# Shaping an antibody Fv against a Chlamydiota CdiI-domain protein

The target is a CdiI immunity protein domain-containing protein from Chlamydiota: MDIDREQILISVLETIEGISDKEYQKRVWIRGVGPECDDFDETVCNFFGDGNPLIENYKDFGITESQYHLLVKFRDEFNDFCRGPALEYYLPQLFIDTPEWGKIMEMAKEVLKAFNFHKE

The starting antibody Fv is: VH: QVQLQQSGPRLVRPSQTLSLTCAISGDSVSSGGVGWSWIRQSPSRGLEWLGRTGFNGEWVNYYAVSVKSRITVNPDTSRNQFTLQLNSVTPEDTALYYCARGVLEYKSGLYLDYWGQGTLVTVSS VL: QSALTQPASVSGSPGQSITISCTGTSSGKGYLLFVSWYQQHPDKAPKVLLYDESKRPSGVSSRFSGSKSGNTASLTISGLQAEDQADYHCSSGATPQRSVFGGGTKLTVL

Backbone model:
């Protein structure tokens, strides 16, 4: 995997890490505290923008079949969340404590585990 | 029946602020389940959604990435209208500007069901 | 570059069916989320024809139908009429809260 592809993969996994982290979401998406210029809409745009091409070409990124299936499952569930709960609630402060978002966060954590994307 | 009536200047100088108003009849700017959008149209860019304001317990605004540093969309409940302010305009902001009501429907998304008549704004020295 | 790609023009004869495509591009971060279609006659504001790929608002003729397969949405106009000569625009959510439009398609009825 060349360095450009490796950086795309890291960027996608960093986006998924933000989706998995409720305290980050409270600080950055809701309170706007810290150096980050991010919100829920930027997260959605970044995930699908970089994640969809990565999924479509997963073998070029050194992604295993099991990692691929978890990514596809996560993408499909996150898309369903974007089509329903995210549209209804408008704002992260209204949805981040919902069971629907809890499911998305748990699936994000499963993807990160499959990629060994966390400090040990 | 819902009607949207636009007003505002048609000529703006570069570096100034473009301001347009959209008056609403047959609905309330604070109605739930809808959003109030600005869209512009030019030969080079086609239709371009700029931003939206809407009320869901509080006022929430969303802006297109391309203009989010320069744009403000403000509701005015006392006059039942909403406004567009676009700062630091250049000739590239010359366009036909529309306001529109967006219906937000669970799992069906947002669509723009009522549009204003359009206001051609020219940005030139 | 537009995040959504439409053909610049299409043409058809009265009574025929035509189809206009709308494809999301990865380079524009375009993916299809809540596709809607708008008709625009010269010097008039757009009018919504379809939302959520295929649903028609009240008052829109059943001659207008829509579908989506993969990353391509389609508007089909059956029984083409002279009044259908117009510009057609697709729109999709860039996010749940932000929208993008395609470049537009000019339909000529010959």
């Amino acid at each position: 995997m060349d360095i450009d592809r490796e950086q795309i993969l890291i960027s996608v996994l960093e986006t998924i890490e933000g989706i998995s982290d409720k305290e980050y979401q409270k600080r950055v998406w809701i309170r706007g505290v810290g150096p980050e210029c991010d919100d829920f809409d930027e997260t959605v745009c970044n995930f699908f923008g970089d994640g969809n091409p990565l999924i479509e070409n997963y073998k070029d990124f050194g992604i295993t079949e099991s990692q691929y299936h978890l990514l596809v499952k996560f993408r499909d569930e996150f898309n369903d969340f974007c089509r329903g709960p995210a549209l209804e609630y408008y704002l992260p402060q209204l949805f981040i404590d919902t069971p629907e978002w809890g499911k998305i966060m748990e699936m994000a954590k499963e993807v990160l585990k499959a990629f060994n994307f966390h400090k040990e | 029946q819902v009607q949207l009536q636009q007003s505002g200047p048609r000529l703006v100088r570069p570096s100034q602020t473009l301001s347009l108003t959209c008056a609403i009849s047959g609905d309330s700017v604070s109605s739930g389940g809808v959003g109030w959008s600005w869209i512009r149209q030019s030969p080079s860019r086609g239709l371009e959604w700029l931003g939206r304001t809407g009320f869901n317990g509080e006022w929430v605004n969303y802006y297109a990435v391309s203009v989010k540093s320069r744009i403000t969309v403000n509701p005015d409940t006392s006059r039942n209208q909403f406004t567009l302010q676009l700062n630091s305009v250049t000739p590239e902001d010359t366009a036909l500007y529309y306001c529109a009501r967006g219906v937000l429907e669970y799992k069906s998304g947002l669509y723009l069901d009522y549009w204003g008549q359009g206001t051609l704004v020219t940005v030139s020295s | 570059q537009s995040a959504l790609t439409q053909p610049a023009s299409v043409s058809g004869s009265p009574g025929q069916s035509i189809t206009i495509s709308c494809t999301g591009t990865s380079s524009g971060k375009g993916y299809l989320l809540f596709v809607s279609w708008y008709q625009q006659h010269p010097d008039k504001a757009p009018k919504v024809l379809l939302y959520d790929e295929s649903k028609r608002p009240s008052g829109v003729s059943s001659r207008f139908s829509g579908s989506k397969s993969g990353n391509t949405a389609s508007l089909t106009i059956s029984g083409l009429q002279a009044e259908d000569q117009a510009d057609y625009h697709c729109s999709s959510g860039a996010t749940p809260q932000r929208s993008v439009f395609g470049g537009g398609t000019k339909l000529t009825v010959l």

The site is largely helical. One target stretch includes acidic Asp41 and hydrophobic Val44 and Phe48. Another runs through Arg83, Leu87 and Glu88 into a loop bearing Tyr90 and Leu91. The light chain initially touches both stretches, and the heavy chain the second. Residues are numbered sequentially along each chain, not by an antibody scheme.

All structures and binding changes here are computational predictions, not experimental observations. Each step modifies the running best, and its substitutions are kept only if they improve on it.

## The CDR3 loops and CDR-H1

Light-chain p.Gln97Met leaves computed binding about the same. In CDR-L3, glutamine hydrogen-bonds to the backbone of target Ala86 and rests against Tyr90. Methionine gives up that bond but lies against both Leu87 and Tyr90, so added hydrophobic contact may offset the polar loss.

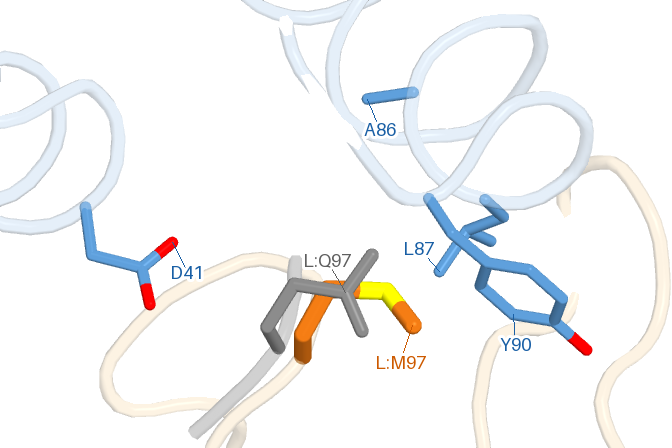
Light-chain p.Gln97Met, with the old side chain gray, the new one orange, and target Asp41, Ala86, Leu87 and Tyr90 blue. Here and below, any dashes link polar atoms that lie close in one sampled model; the text follows the consensus of the predictions, so the two can differ.

Heavy-chain p.Gly109Asp with light-chain p.Thr95Tyr underperforms in silico. Beforehand, the CDR-H3 glycine grazes target Leu87, and the CDR-L3 threonine hydrogen-bonds to Asp41. The variant cannot be placed reliably on the target, so its contacts are unknown. A charge near leucine or a bulky ring near Asp41 could each be responsible.

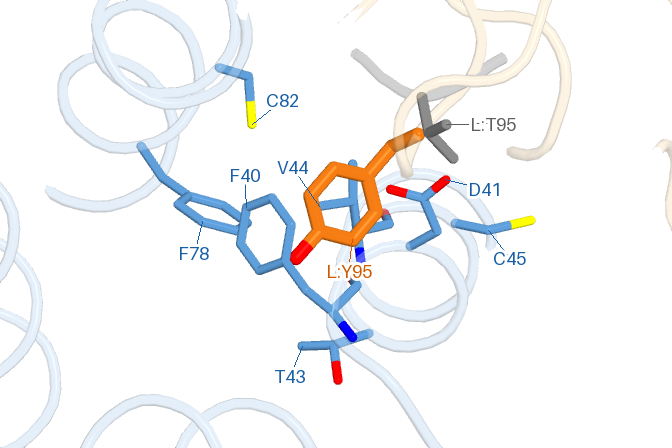
Light-chain p.Thr95Tyr, overlaid on the earlier design's pose near target Phe40, Asp41, Val44 and Cys82.

With heavy-chain p.Gly32Ser, the modelled interaction is essentially unchanged. Neither residue makes a lasting target contact from this CDR-H1 position, which probably leaves the new hydroxyl little to contribute. The starting design remains the running best.

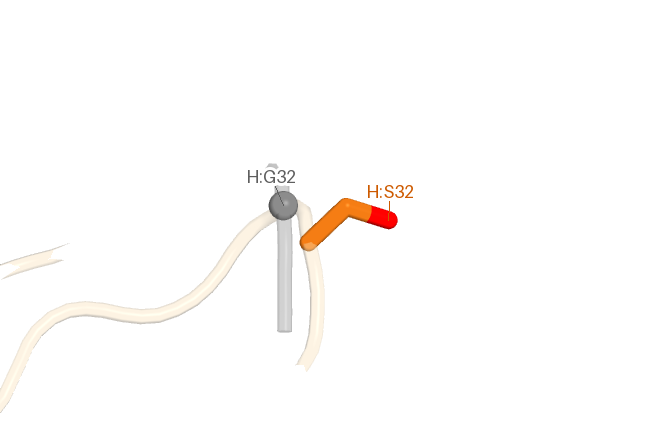
Heavy-chain p.Gly32Ser, with no target residue close enough to draw.

The next step pairs heavy-chain p.Gly33Lys and p.Leu104Ile, and computed binding goes up. Where glycine has no stable contact, lysine reaches from CDR-H1 to form a salt bridge with target Glu88. In CDR-H3, isoleucine covers target Leu87 and Tyr90 as leucine does, while heavy-chain Tyr106 loses its packing against Pro85. The new charge pair is a plausible explanation, but neither substitution is tested alone. Both enter the running best.

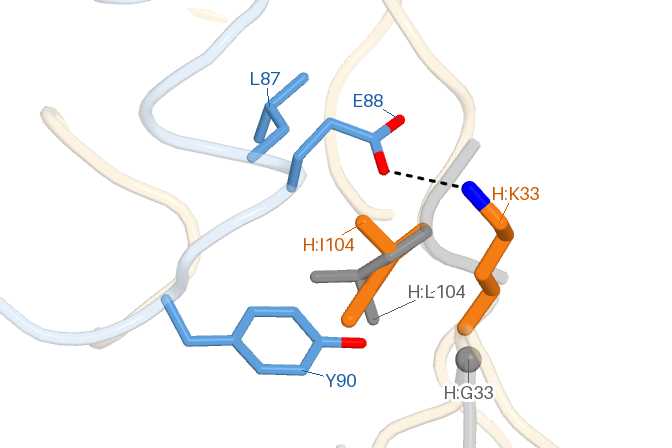
Heavy-chain p.Gly33Lys and p.Leu104Ile beside target Leu87, Glu88 and Tyr90.

## Heavy-chain loops along target Arg83 to Tyr90

Heavy-chain p.Lys107Trp plus p.Gly109Tyr makes the modelled interaction far weaker. Lys107 hydrogen-bonds through its backbone to target Arg83, and Gly109 only brushes Leu87. No dependable pose emerges for the variant. Two large rings may crowd or reshape CDR-H3, but there are no contacts to confirm this.

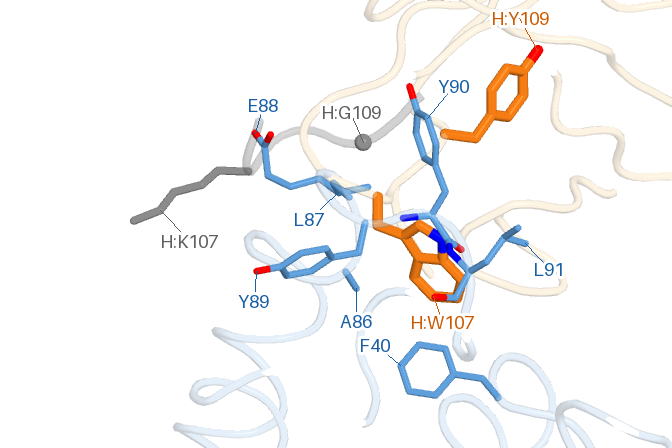
Heavy-chain p.Lys107Trp and p.Gly109Tyr, overlaid on the earlier design's pose near target Phe40 and Ala86 through Leu91.

Heavy-chain p.Lys107Gly outperforms the running best in silico and is carried forward. The hydrogen bonds to target Arg83 persist, since they use the binder's backbone and need no lysine side chain. The contacts therefore do not explain the gain. Glycine may ease the loop's turn, or removing a positive charge near the arginine may help.

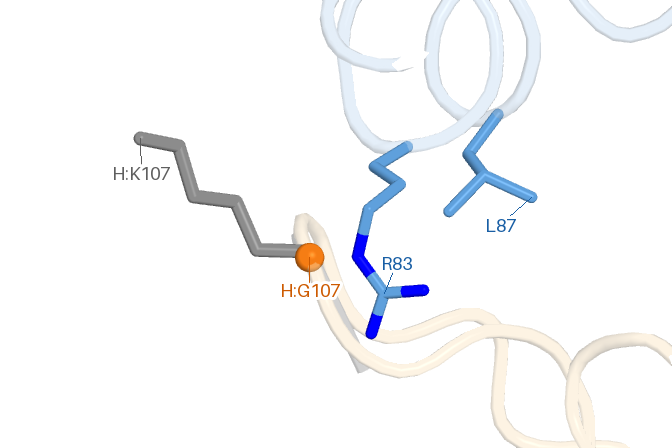
Heavy-chain p.Lys107Gly next to target Arg83 and Leu87.

When heavy-chain p.Val34Tyr and p.Phe55Met are combined, computed binding goes down sharply. Both original residues, in CDR-H1 and CDR-H2 respectively, lightly touch target Tyr90. The new tyrosine hydrogen-bonds to it through its own backbone, while methionine has no persistent contact. These small differences hardly account for the loss, which might instead reflect disturbed packing within the antibody.

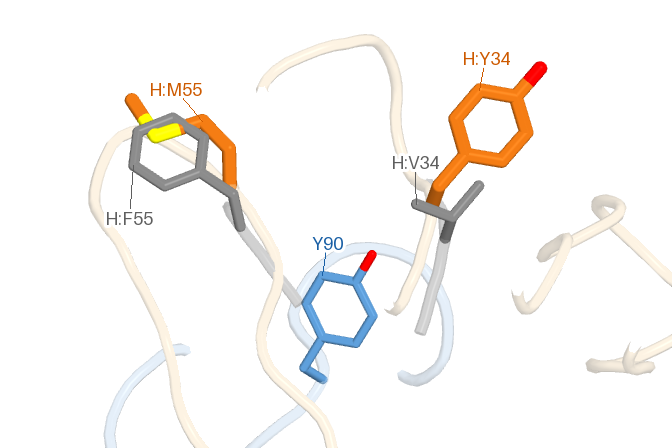
Heavy-chain p.Val34Tyr and p.Phe55Met around target Tyr90.

## CDR-L1, CDR-L3 and CDR-H1 against the helices

Light-chain p.Leu33Phe together with p.Pro96Ile makes the modelled interaction much stronger. In CDR-L1, leucine only skims target Val44 and Arg83, whereas phenylalanine settles against Phe48, Cys82 and Arg83. In CDR-L3, proline's contact with target Leu87 gives way to isoleucine's with Tyr90, against which heavy-chain Val60 stops packing. The ring plausibly fills an underused hydrophobic patch, though replacing proline may also help the neighbouring loop fit. The effects cannot be separated, and both substitutions are kept.

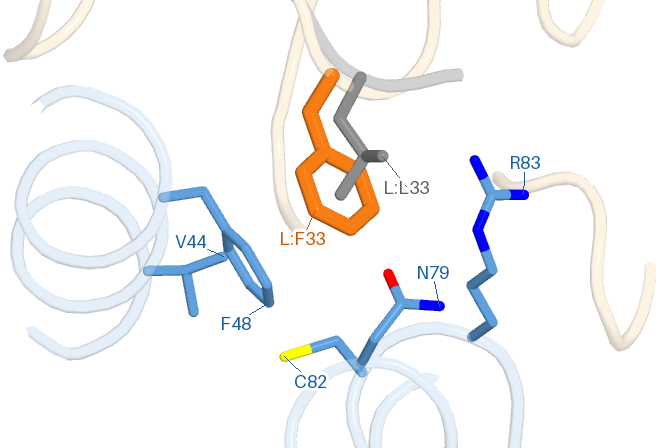
Light-chain p.Leu33Phe among target Val44, Phe48, Cys82 and Arg83.

Light-chain p.Thr95Arg underperforms badly in silico. Threonine sits against target Phe40 and Asp41, hydrogen-bonding to the latter through both side chain and backbone. Arginine keeps the packing but replaces those bonds with a salt bridge. A compact polar fit seems to matter more here than opposite charges do.

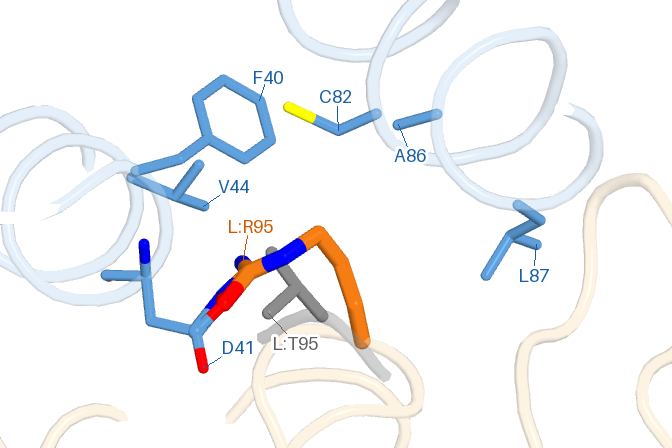
Light-chain p.Thr95Arg with target Phe40, Asp41, Val44 and Leu87.

After heavy-chain p.Lys33Glu and light-chain p.Tyr31Thr, computed binding falls steeply. Glutamate keeps lysine's backbone hydrogen bond to target Tyr90 but cannot form its salt bridge with Glu88. In CDR-L1, tyrosine lies across target Cys45, Phe48 and Gly49, which the shorter threonine scarcely reaches. Either loss could matter, and renewed packing of heavy-chain Val60 against target Tyr90 does not compensate.

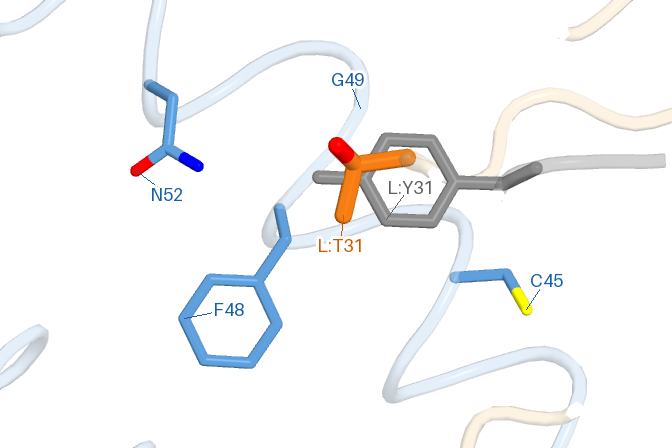
Light-chain p.Tyr31Thr facing target Cys45, Phe48, Gly49 and Asn52.

Pairing heavy-chain p.Lys33Met with light-chain p.Thr95Tyr weakens the modelled interaction. Methionine leans on target Leu87 and Glu88 but lacks lysine's salt bridge and backbone hydrogen bond. Tyrosine extends its packing to target Val44, Cys82, Ala86 and Leu87 and bonds to the Cys82 backbone, while giving up threonine's bonds to Asp41.

Other light-chain contacts change too: Ile96 gains a backbone bond to target Asp41, Phe33 stops packing against Arg83, and Lys55 brings a like charge near that arginine. Broader contact apparently fails to repay the lost interactions, although neither substitution can be singled out.

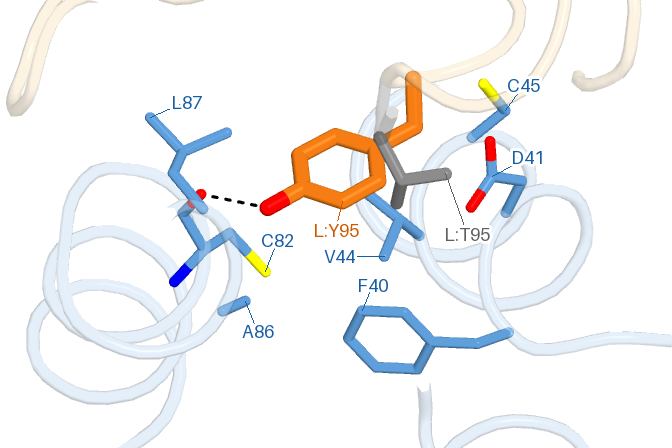
Light-chain p.Thr95Tyr amid target Phe40, Asp41, Val44, Cys82, Ala86 and Leu87.

Light-chain p.Ser26Arg sends computed binding down. This CDR-L1 serine sits at the rim, just touching target Gly49 and Asp50. Arginine reaches Pro53 without forming a salt bridge to Asp50, and heavy-chain Val60 regains contact with target Tyr90. These contacts offer no clear reason for the decline.

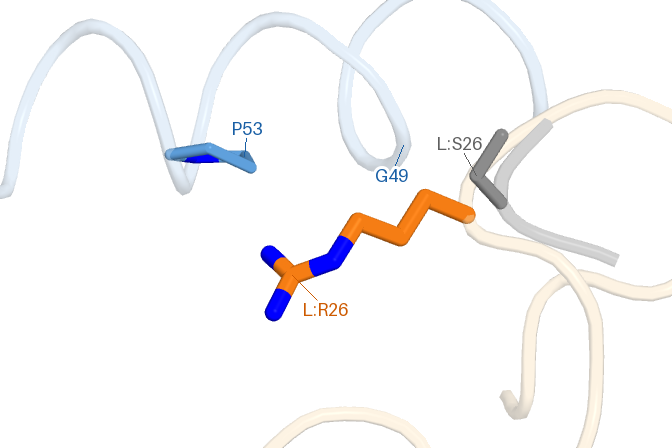
Light-chain p.Ser26Arg near target Gly49 and Pro53.

Light-chain p.Phe33Tyr performs on a par with the running best in silico. The ring still meets target Phe48, Cys82 and Arg83, and tyrosine adds hydrogen bonds to the side chain and backbone of Asn79. These may only repay the cost of taking a hydroxyl out of water. Phenylalanine stays.

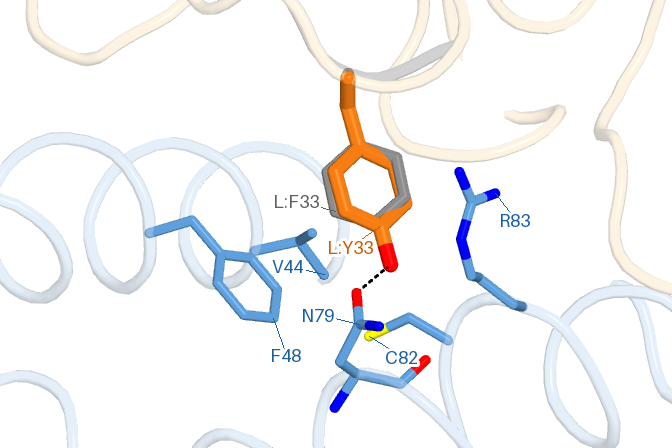
Light-chain p.Phe33Tyr beside target Phe48, Asn79, Cys82 and Arg83.

## Around target Arg83 to Glu88, and Asp41

With heavy-chain p.Tyr106Glu, the modelled interaction gets much weaker. The CDR-H3 tyrosine rests on target Gly84 and Glu88, while glutamate makes only glancing contact with Arg83, Gly84 and Leu87. Light-chain Lys68 also comes close to the similarly charged target Arg83. A helical glycine leaves room for a flat ring to approach, and losing that cover is probably costly.

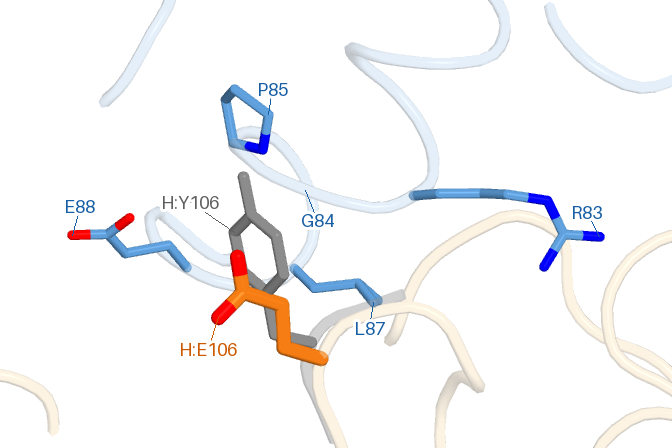
Heavy-chain p.Tyr106Glu alongside target Arg83, Gly84, Leu87 and Glu88.

The light-chain pair p.Phe34Tyr and p.Thr95Met underperforms by a wide margin in silico. In CDR-L1, tyrosine preserves phenylalanine's packing against target Arg83 and Leu87. Methionine adds contact with Cys82 and Ala86 but loses threonine's hydrogen bonds to Asp41, although light-chain Arg98 gains a backbone bond there. The loss echoes earlier replacements of Thr95, but a poorly accommodated hydroxyl at position 34 could also contribute.

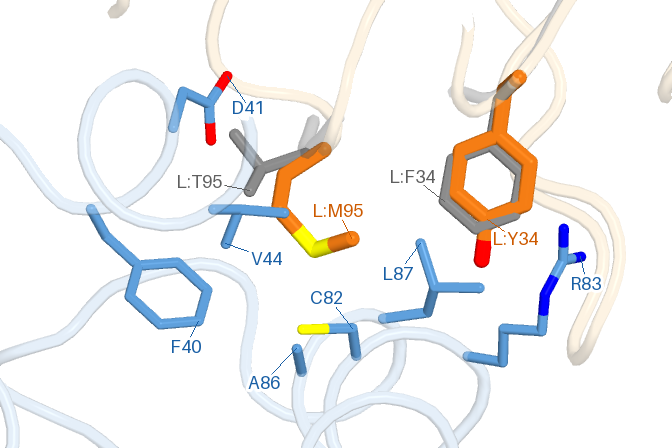
Light-chain p.Phe34Tyr and p.Thr95Met with target Phe40, Asp41, Cys82, Arg83 and Leu87.

Heavy-chain p.Gly32Arg with p.Tyr106Asp drives computed binding far down. Position 32 only brushes target Tyr90 with either residue. At 106, aspartate gives up the ring's packing and places a negative charge near target Glu88. Light-chain Arg98 also trades its salt bridge with target Asp41 for a backbone hydrogen bond. Lost packing and repulsion are plausible causes, though this step does not isolate them.

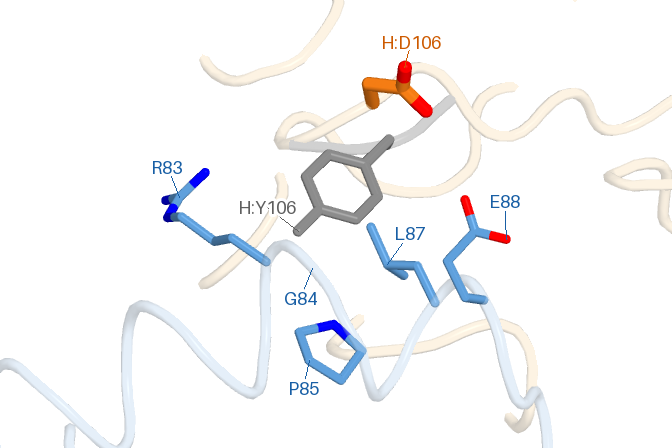
Heavy-chain p.Tyr106Asp near target Gly84, Pro85 and Glu88.

Light-chain p.Phe34Asp greatly weakens the modelled interaction. Phenylalanine presses against target Arg83 and Leu87, whereas aspartate hardly reaches either and forms no salt bridge with the arginine. The binder shifts, and heavy-chain Lys33 loses its bonds to target Glu88 and Tyr90, even as heavy-chain Tyr62 and Tyr106 find new contacts. The ring seems to help hold the whole Fv in position.

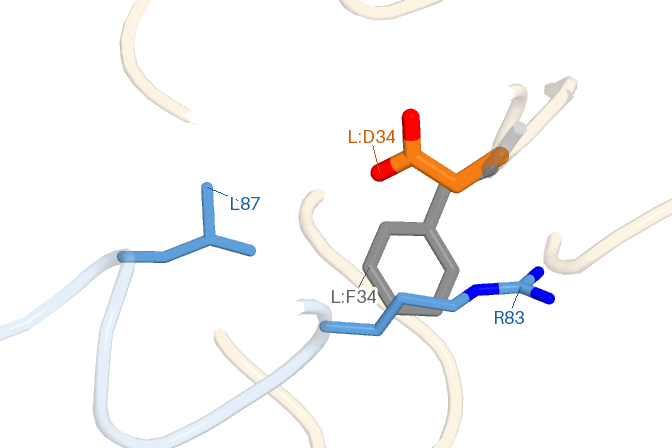
Light-chain p.Phe34Asp by target Arg83 and Leu87, with the old binder overlaid on the new pose.

## The whole interface

The best design carries heavy-chain p.Gly33Lys, p.Leu104Ile and p.Lys107Gly with light-chain p.Leu33Phe and p.Pro96Ile. It far outperforms the start in silico, and its interface is predicted with confidence.

Its sequence is: VH: QVQLQQSGPRLVRPSQTLSLTCAISGDSVSSGKVGWSWIRQSPSRGLEWLGRTGFNGEWVNYYAVSVKSRITVNPDTSRNQFTLQLNSVTPEDTALYYCARGVIEYGSGLYLDYWGQGTLVTVSS VL: QSALTQPASVSGSPGQSITISCTGTSSGKGYLFFVSWYQQHPDKAPKVLLYDESKRPSGVSSRFSGSKSGNTASLTISGLQAEDQADYHCSSGATIQRSVFGGGTKLTVL

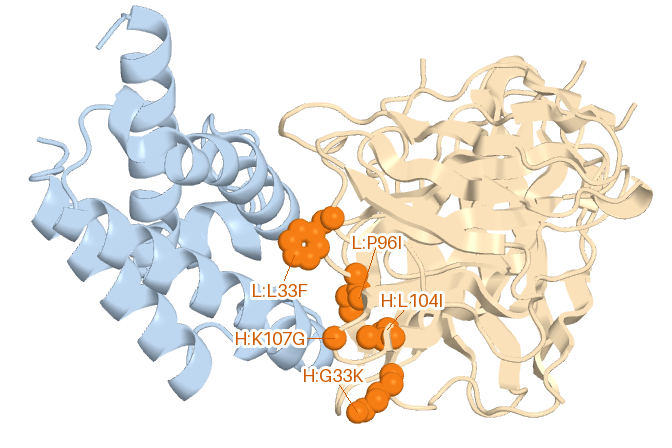
The whole complex, with the target pale blue, the binder pale orange and side chains that differ from the start as orange spheres.

The predictions favor aromatic cover over this target's helices. The clearest cases are heavy-chain Tyr106 on target Gly84 and Glu88, and light-chain Phe34 on Arg83 and Leu87. Paired steps also suggest a role for light-chain Tyr31 and Phe33 around target Phe48, and tyrosine serves about equally at the latter position.

They also favor well-placed polar partners: compact light-chain Thr95 for target Asp41 and, on paired evidence, positive heavy-chain Lys33 for Glu88. Glycine is preferred at heavy-chain 107, where the backbone bonds to target Arg83. Heavy-chain Ile104 and light-chain Ile96 supply hydrophobic contact with target Tyr90, though their separate contributions are unknown. The salt bridges from light-chain Asp52 to target Arg83, and from light-chain Arg98 to target Asp39 and Asp41, are present but untested by substitution.

The predictions discourage acids in place of the rings at heavy-chain 106 and light-chain 34, long or bulky residues at light-chain 95, and arginine at light-chain 26. Less certainly, they argue against enlarging heavy-chain Gly109 or disturbing heavy-chain Val34 and Phe55. On this surface, an extra contact or a matching charge does not by itself raise computed binding, especially when it displaces an existing close fit.